# Nanobody replacements against catechol 2,3-dioxygenase

The target was a bacterial protein annotated as catechol 2,3-dioxygenase, possibly a single domain of it.

Target sequence: MHRWYARPVLFVSDVNRALHFYTDMLGFKRAWHEGDGQGKVCQVDRAGCEIILYEDAGRRDKGRLFVELTREGIAEFKREIAERSIPSKKSWWGYDVIQIDDPDDNELLFPLADGDDEASHAA

The binder was a 116-residue nanobody, numbered sequentially rather than by an antibody scheme.

Starting sequence: QVQLQESGGGLVQAGGSLRLSCVASGRTISDDIVVWFRQAPGKERKFVAAIIDEETFYAESVKGRFTISRDNAKNTVHLQMNSLKPEDTAVYYCHSQDLNSKKTYWGKGTQVTVSS

Here is the predicted structure of the unmutated complex.
Amino acid sequence: MHRWYARPVLFVSDVNRALHFYTDMLGFKRAWHEGDGQGKVCQVDRAGCEIILYEDAGRRDKGRLFVELTREGIAEFKREIAERSIPSKKSWWGYDVIQIDDPDDNELLFPLADGDDEASHAA
Amino acid sequence: QVQLQESGGGLVQAGGSLRLSCVASGRTISDDIVVWFRQAPGKERKFVAAIIDEETFYAESVKGRFTISRDNAKNTVHLQMNSLKPEDTAVYYCHSQDLNSKKTYWGKGTQVTVSS
């Protein structure tokens, strides 16, 4: 049985700045960085989420990636946001989402568990 | 314009209790991520407790002894500190993150000193 697999590519203006954001703020780890760490392309990984960061300052398209976490993963991520003071906002996609923008305004969108907790912004 | 004001610190003997308050003015913090941090002399500032909506999170060193709570009618977040230890001695800071603008705000801190 063969499965198709894809890795998103997010364009950034400075790959080292982006790498530090993903590793230091969001807890990803660097999987590889071309050219012995001097190149314009790298990959960051966390818990099966694999993202290629590609330096191309001339590109203006902004990536958008939904990252689905388990209920436990959402709670852990909320703790990390509080502990690290990670810039974040809530947005609405038919359900509540925590939105994290990287330094180049690529959007990481984390759906919140919608169970019986509350309506969006109920308290 | 926006201000966070901590209060309730002071000197207390080990085993005692204090209740810290963080009152916001200039904006409503009921939907913010609100965090208590503390900084002991010569050390880095460390996470103590957070409240996001009705969910609460605690550093392992304070779990079971400290309780964070929110009083939205008074635009206030509290930290109830029980069974205080000398190791809890620090300046305690209130921090609030606005989830609409991503702006953050810090209070000036309140001193807590726990004598043995």

The site on the target ran from a helical face (Ala75, Lys78, Arg79, Ile81, Ala82, Glu83) through a loop (Ser85 to Ser88) to strand residues Lys89, Lys90 and Ile98. The binder's CDR1, CDR2 and framework met the helix, while CDR3 followed the loop and strand.

Every structure and binding outcome here was computed, not measured. Each candidate was compared with the parent sequence, the best design up to that point, and all replacements were in the binder.

## 1. A50F, I52D, F57I and L99E

In CDR2, Ala50 grazed the target's Ala82, Ile52 lay against its Lys78, and Phe57 covered its Lys78 and Arg79. Leu99 in CDR3 lined target residues Ser88 to Lys90, with a backbone hydrogen bond to Lys90.

With these replacements, predicted affinity fell sharply, and no reliable pose emerged. Putting charges in place of two hydrophobic side chains may have spoiled packing, though no replacement was isolated.

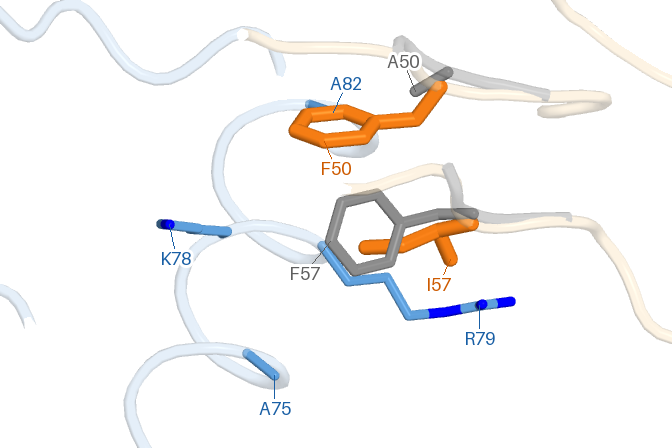
F57I and A50F overlaid on the parent pose near target Lys78, Arg79 and Ala82, with old side chains gray, new ones orange and target residues blue. Each close-up shows one of several predicted models, with close polar atoms joined by dashes; the text goes by what most predictions agree on, which may be fewer bonds.

## 2. V35I and E55K

Val35 in CDR1 rested on the target's Ala82, and Glu55 in CDR2 formed a salt bridge with its Lys78.

This variant was predicted to be far less able to bind, and its placement was uncertain. The charge reversal could have repelled the target's Lys78, and the larger isoleucine could have crowded the helix.

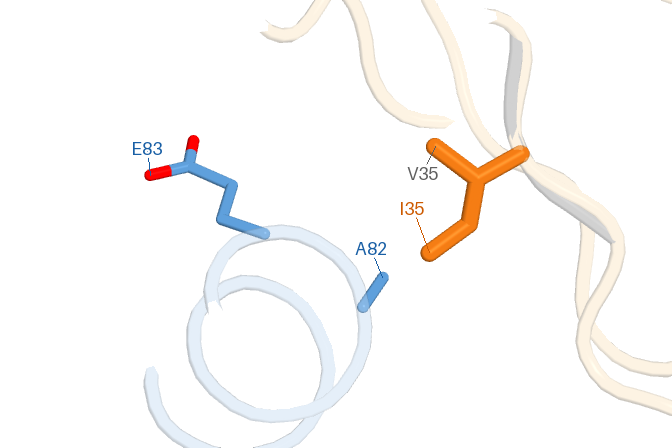
V35I overlaid on the parent pose beside target Ala82 and Glu83.

## 3. A50I, F57Y, L99S and K102T

Ala50 and Phe57 faced the target helix, and Leu99 its strand. Lys102 in CDR3 stretched along target Pro87 to Lys89 and made a salt bridge with target Asp101.

Under these replacements, modelled binding was much worse, with no dependable pose. Serine offered little of leucine's nonpolar surface, one possible cause among several.

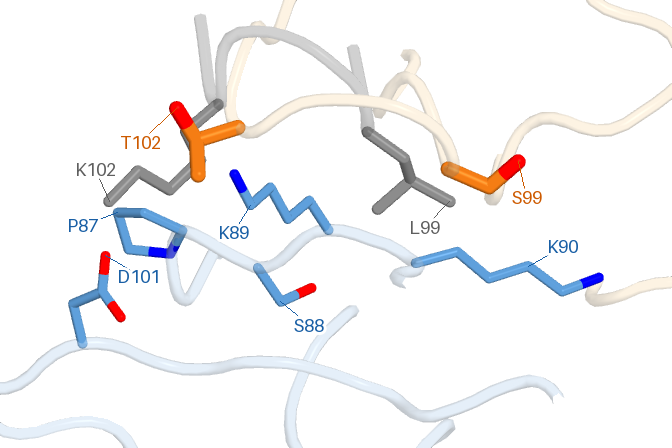
K102T and L99S near target Pro87 to Lys90 and Asp101.

## 4. I33V, D53T, Y58S and K102L

Ile33 in CDR1 touched the target's Ala82. In CDR2, Asp53 formed a salt bridge with target Lys90, and the Tyr58 backbone hydrogen-bonded to target Arg79. Lys102 paired with target Asp101.

Binding after these changes was predicted to be far weaker, and the complex was poorly defined. Neither salt bridge could survive the replacements, but their separate costs were unknown.

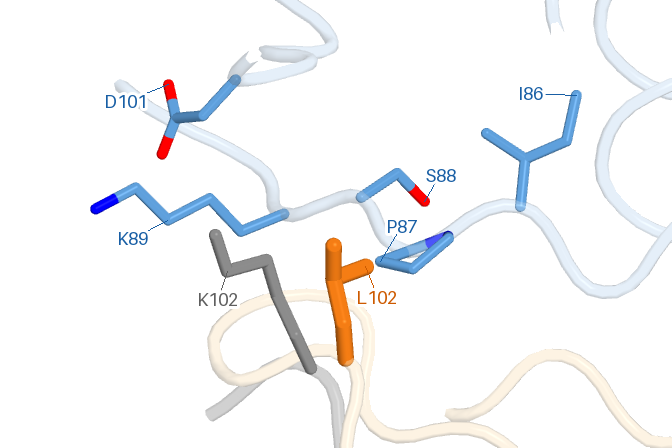
K102L overlaid on the parent pose near target Pro87 to Lys89 and Asp101.

## 5. D53H and Y58D

Asp53 paired with the target's Lys90, while Tyr58 reached its Arg79 through the backbone.

With this pair, expected affinity dropped steeply and the pose became unreliable. Histidine lacked the negative charge that suited lysine. Aspartate at 58 could in principle keep a backbone bond, so any harm there probably had another source.

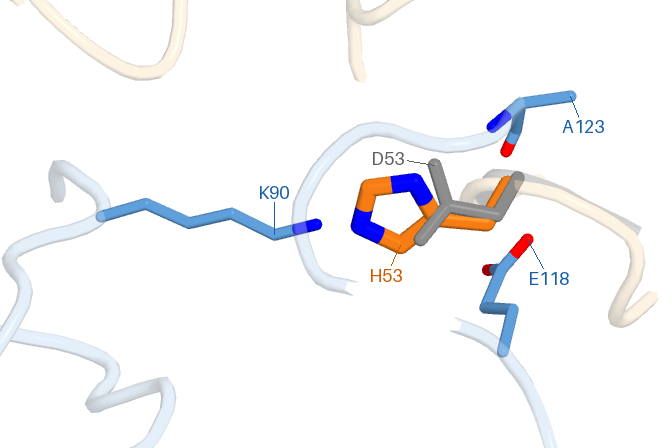
D53H overlaid on the parent pose near target Lys90, Glu118 and Ala123.

## 6. V35L and K102I

Val35 sat against the target's Ala82, and Lys102 ran along its loop to its Asp101.

The variant was computed to be much less able to bind, with no trustworthy placement. Extra bulk against the helix may have contributed, although the change at 102 could not be separated from it.

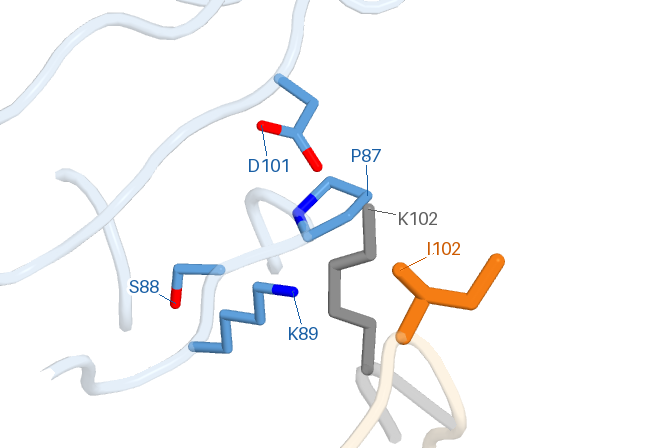
K102I overlaid on the parent pose near target Pro87 to Lys89 and Asp101.

## 7. D53V

This replacement changed only Asp53, the salt-bridge partner of the target's Lys90.

Under D53V, predicted binding was far worse, and no convincing pose formed. One replacement was enough, suggesting that this parent sequence relied on the carboxylate. That fitted candidates 4 and 5, which also lacked it.

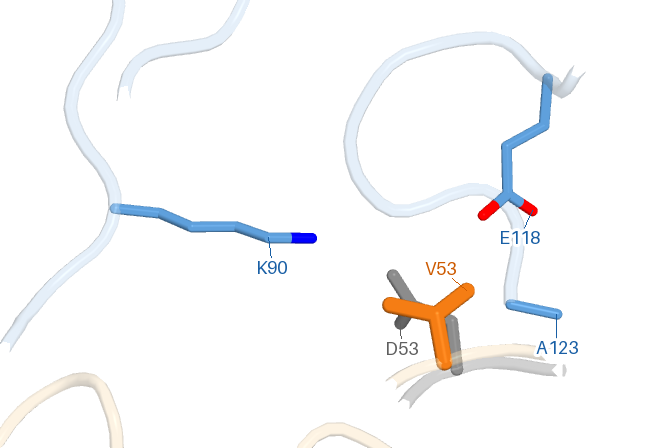
D53V overlaid on the parent pose near target Lys90, Glu118 and Ala123.

## 8. I52Y and H95M

Ile52 leaned on the target's Lys78, and His95 in CDR3 brushed its Ser85.

Binding after this pair was modelled as much weaker, without a settled pose. The old contacts did not explain the loss, and either replacement could have caused it.

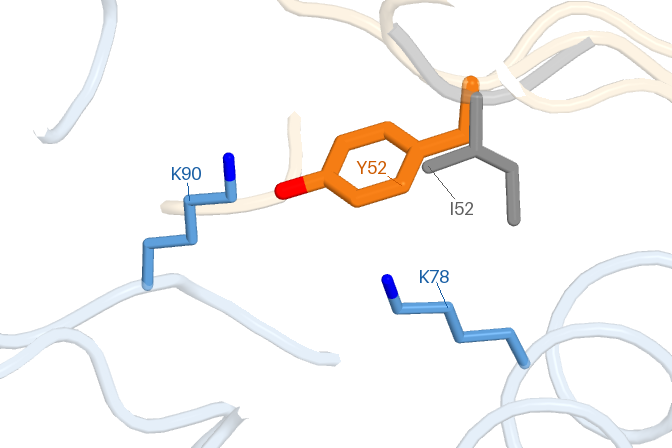
I52Y overlaid on the parent pose near target Lys78 and Lys90.

## 9. I33F, E55G, Q97H and K102Y

Ile33 met the target's Ala82, while Glu55 and Lys102 paired with its Lys78 and Asp101, respectively. Gln97 in CDR3 hydrogen-bonded to the backbone of target Ile86 and Ser88, and to the Ser88 side chain.

With these replacements, predicted affinity decreased greatly, and the binder could not be placed with confidence. Losing the acid at 55 or the amide at 97 was a plausible cause, as was crowding at 33.

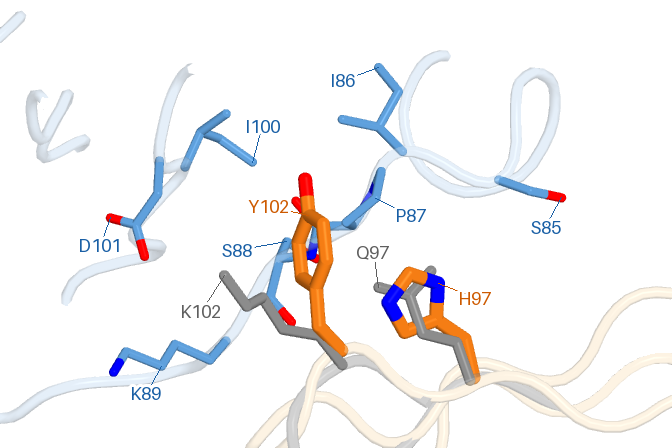
K102Y and Q97H overlaid on the parent pose near target Ser85 to Lys89 and Asp101.

## 10. K102W and T104Q

Lys102 lay along target Pro87 to Lys89 and paired with target Asp101. Thr104, also in CDR3, had no steady contact with the target.

This variant was predicted to be better able to bind and became the parent sequence. Trp102 kept the contacts with target Pro87 to Lys89 and spread across target Gln99, Ile100 and Asp101. Gln104 touched the target's Ser85 and hydrogen-bonded to its backbone.

The salt bridge at 102 was therefore dispensable here. The broad ring, the longer reach of glutamine, or both could have supplied the gain.

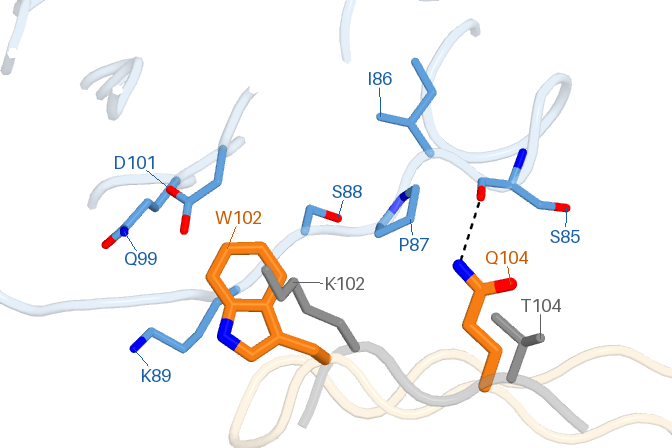
K102W and T104Q near target Ser85 to Lys89, Gln99 and Asp101.

## 11. I33V, Y58L, L99Q and N100D

Ile33 touched target Ala82, and Tyr58 bonded to target Arg79. Leu99 contacted the target's Ser88 and Lys90, keeping its backbone bond, while Asn100 in CDR3 skimmed the target's Lys89.

Under these replacements, computed binding was far worse and the pose was uncertain. Three changes shrank or removed hydrophobic side chains, which may together have loosened the fit.

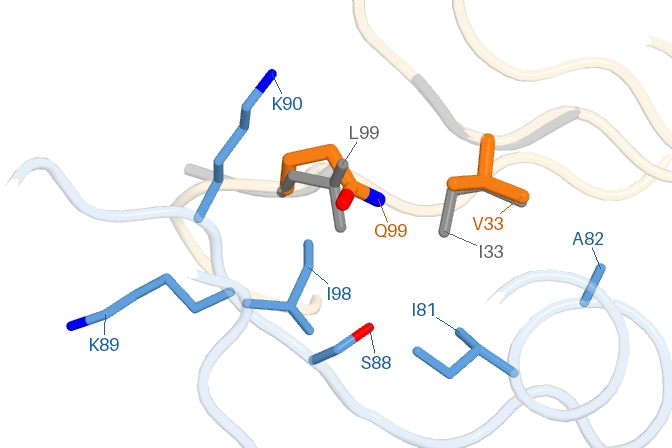
L99Q and I33V overlaid on the parent pose near target Ala82, Ser88 to Lys90 and Ile98.

## 12. L99W and Q104M

Leu99 lay against the target's Ser88 and Lys90, and Gln104 hydrogen-bonded to the backbone of its Ser85.

Predicted binding after this pair was about the same, so the parent sequence stayed. Trp99 retained the backbone bond to target Lys90, hydrogen-bonded to target Ser88 and touched target Lys89, Lys90 and Ile98. Met104 rested on target Ser85 and Pro87 without a hydrogen bond, and Trp102 lost touch with target Ile100. Gains and losses may have cancelled.

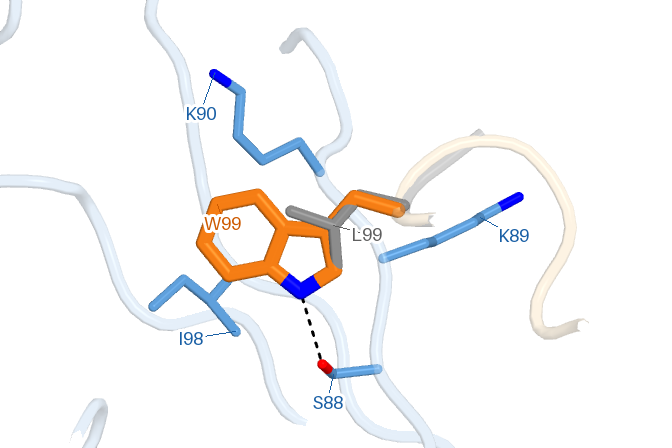
L99W near target Ser88 to Lys90 and Ile98.

## 13. V35M, I52D, L99I and N100D

Val35 and Ile52 met the target helix at Ala82 and Lys78. Leu99 lined the target strand, where Asn100 lightly touched target Lys89.

With these replacements, expected affinity fell heavily, and no clear pose remained. Adding acids near target lysines did not rescue the combination, perhaps because nonpolar fit mattered more at these positions.

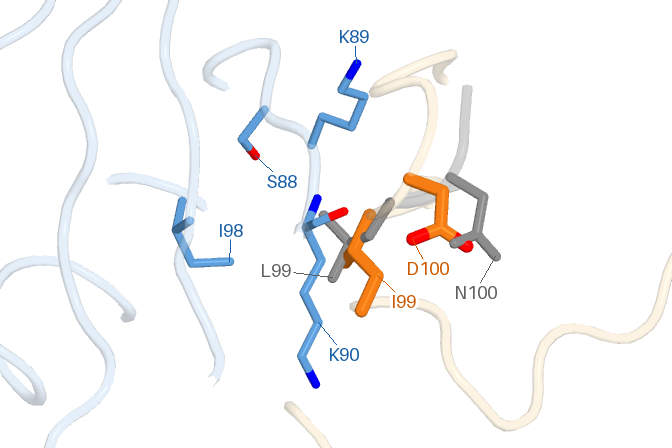
L99I and N100D overlaid on the parent pose near target Ser88 to Lys90 and Ile98.

## 14. F57W, Y58D, L99I and N100S

Phe57 covered the target's Lys78 and Arg79, and the Tyr58 backbone bonded to that arginine. Leu99 met target Ser88 and Lys90, with Asn100 just reaching target Lys89.

The variant was predicted to be far less able to bind. Trp57 touched only target Arg79, which Asp58 merely grazed. Ile99 kept the backbone bond to target Lys90 but lost the side-chain packing, while Ser100 still brushed target Lys89. Thinner contact on both helix and strand probably accounted for the decline.

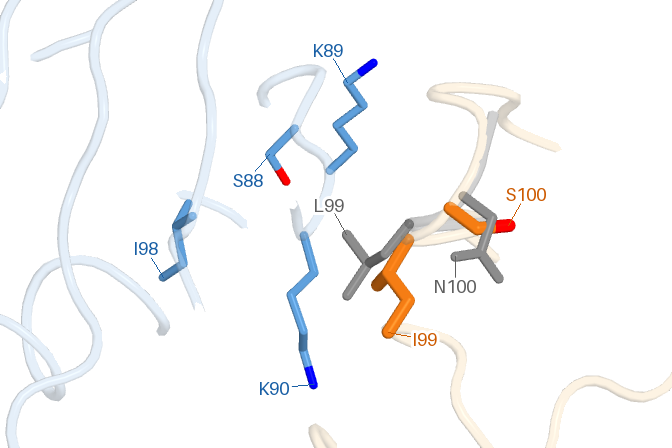
L99I and N100S near target Ser88 to Lys90 and Ile98.

## 15. I52W

Ile52 in CDR2 contacted only the target's Lys78.

Under I52W, modelled binding was better, and the replacement was carried forward. Trp52 kept that contact and extended to the target's Ile81 and Ile98. Glu55 also settled against target Lys78, and Leu99 against target Ile98.

The indole probably covered a hydrophobic patch between helix and strand that isoleucine could not reach. Aspartate would suit that patch poorly. Tyrosine had been tried only alongside H95M, so its own effect remained unknown.

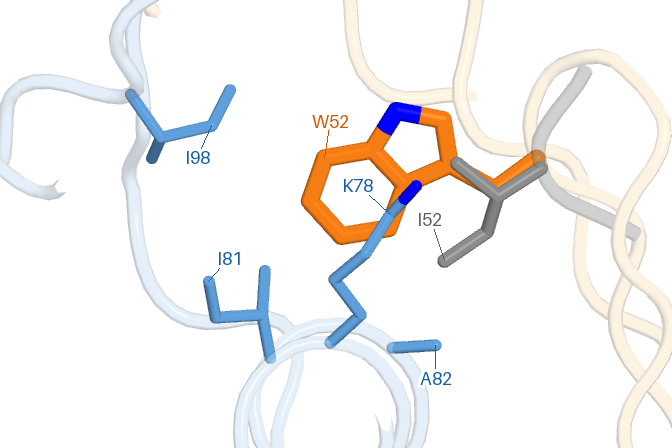
I52W near target Lys78, Ile81, Ala82 and Ile98.

## 16. T28N, Q97N, S101T and W102A

Thr28 in CDR1 and Ser101 in CDR3 had no steady target contacts. Gln97 hydrogen-bonded to the backbone of target Ile86 and Ser88, and Trp102 spanned target Pro87 to Lys89 and Gln99 to Asp101.

Binding after these replacements was predicted to be stronger, and all four entered the parent sequence. Asn28 stayed clear of the target, Asn97 bonded to the backbone of target Ser88, Thr101 grazed target Lys89, and Ala102 touched only target Pro87 and Ser88. Leu99 gained contact with target Lys89, and Gln104 with target Pro87, while the packing that Glu55 and Leu99 had gained in candidate 15 disappeared.

The contacts did not readily explain the improvement. Smaller side chains may have let CDR3 sit more comfortably, and tryptophan at 102 was evidently not essential.

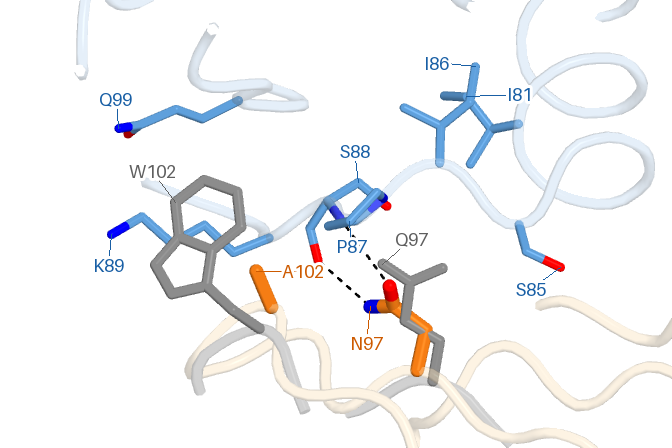
W102A and Q97N near target Ser85 to Lys89 and Gln99.

## 17. V35L

Val35 in CDR1 rested on the target's Ala82.

With V35L, predicted affinity decreased, and the parent sequence was retained. Leu35 still touched target Ala82, which the binder's framework Phe47 now reached too, but framework Phe37 lost contact with target Glu83. The longer side chain probably shifted a snug fit against the helix, consistent with the poor showing of earlier candidates that enlarged position 35.

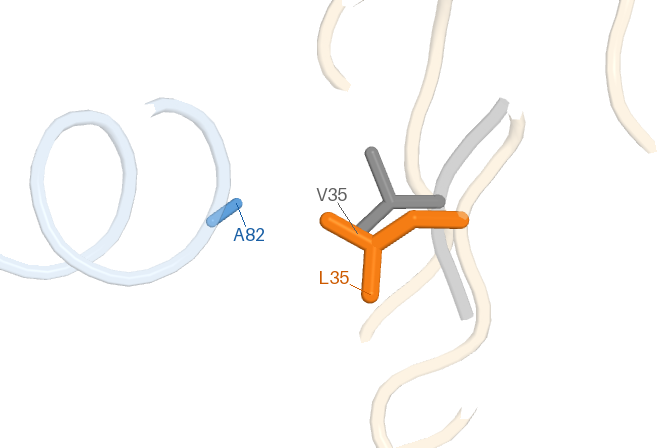
V35L beside target Ala82.

## 18. N97F

Asn97 in CDR3 hydrogen-bonded to the backbone of the target's Ser88.

The N97F variant was computed to be far less able to bind and was not kept. Phe97 lay across target Ile86 to Ser88 but could not make that bond. His95 lost contact with target Ser85, and Ala102 with target Pro87 and Ser88. The ring probably pushed its neighbours off the loop while leaving a backbone group without a partner.

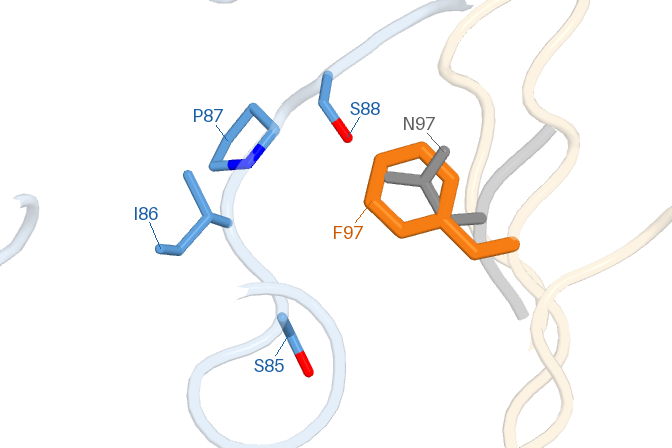
N97F near target Ser85 to Ser88.

## The resulting design

Candidate 16 was the best overall, with a confidently modelled interface and far better predicted binding than the start. Its net replacements were T28N, I52W, Q97N, S101T, K102A and T104Q.

Final sequence: QVQLQESGGGLVQAGGSLRLSCVASGRNISDDIVVWFRQAPGKERKFVAAIWDEETFYAESVKGRFTISRDNAKNTVHLQMNSLKPEDTAVYYCHSNDLNTAKQYWGKGTQVTVSS

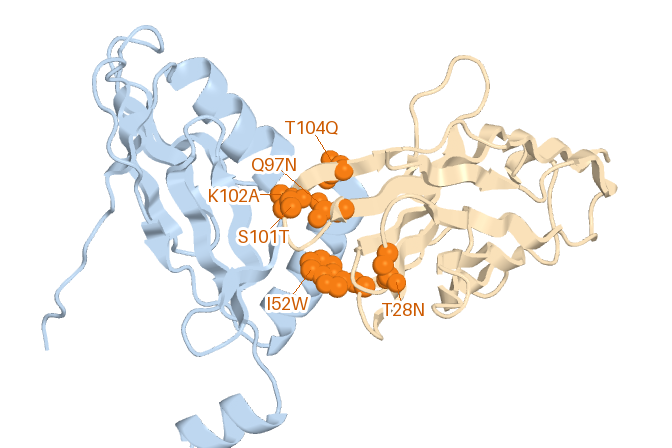
The final complex, with the target pale blue, the binder pale orange and side chains that differ from the start as orange spheres.

## What the predictions favored

On the helix, the predictions favored a close nonpolar fit. Binder Ile33 and Val35 met target Ala82, Phe37 and Phe47 met target Glu83, and Phe57 covered target Lys78 and Arg79, with the Tyr58 backbone bonding to that arginine. The clearest single gain came from tryptophan at 52, reaching target Ile81 and Ile98.

Acids in CDR2 appeared to suit the target's lysines. Glu55 kept its salt bridge to target Lys78. Asp53 mattered in the starting design and was retained, although its bridge to target Lys90 was not among the final contacts.

Along the loop and strand, the predictions favored backbone hydrogen bonds: an amide at binder position 97 to target Ser88, Gln104 to target Ser85, and the Leu99 main chain to target Lys90. Leucine suited position 99, and tryptophan was tolerated there alongside Q104M. Position 102 needed neither charge nor bulk in the final design.

The replacements most clearly to avoid, each predicted to weaken binding on its own, were a longer side chain at 35, a hydrophobic one in place of the acid at 53, and a bulky nonpolar ring at 97.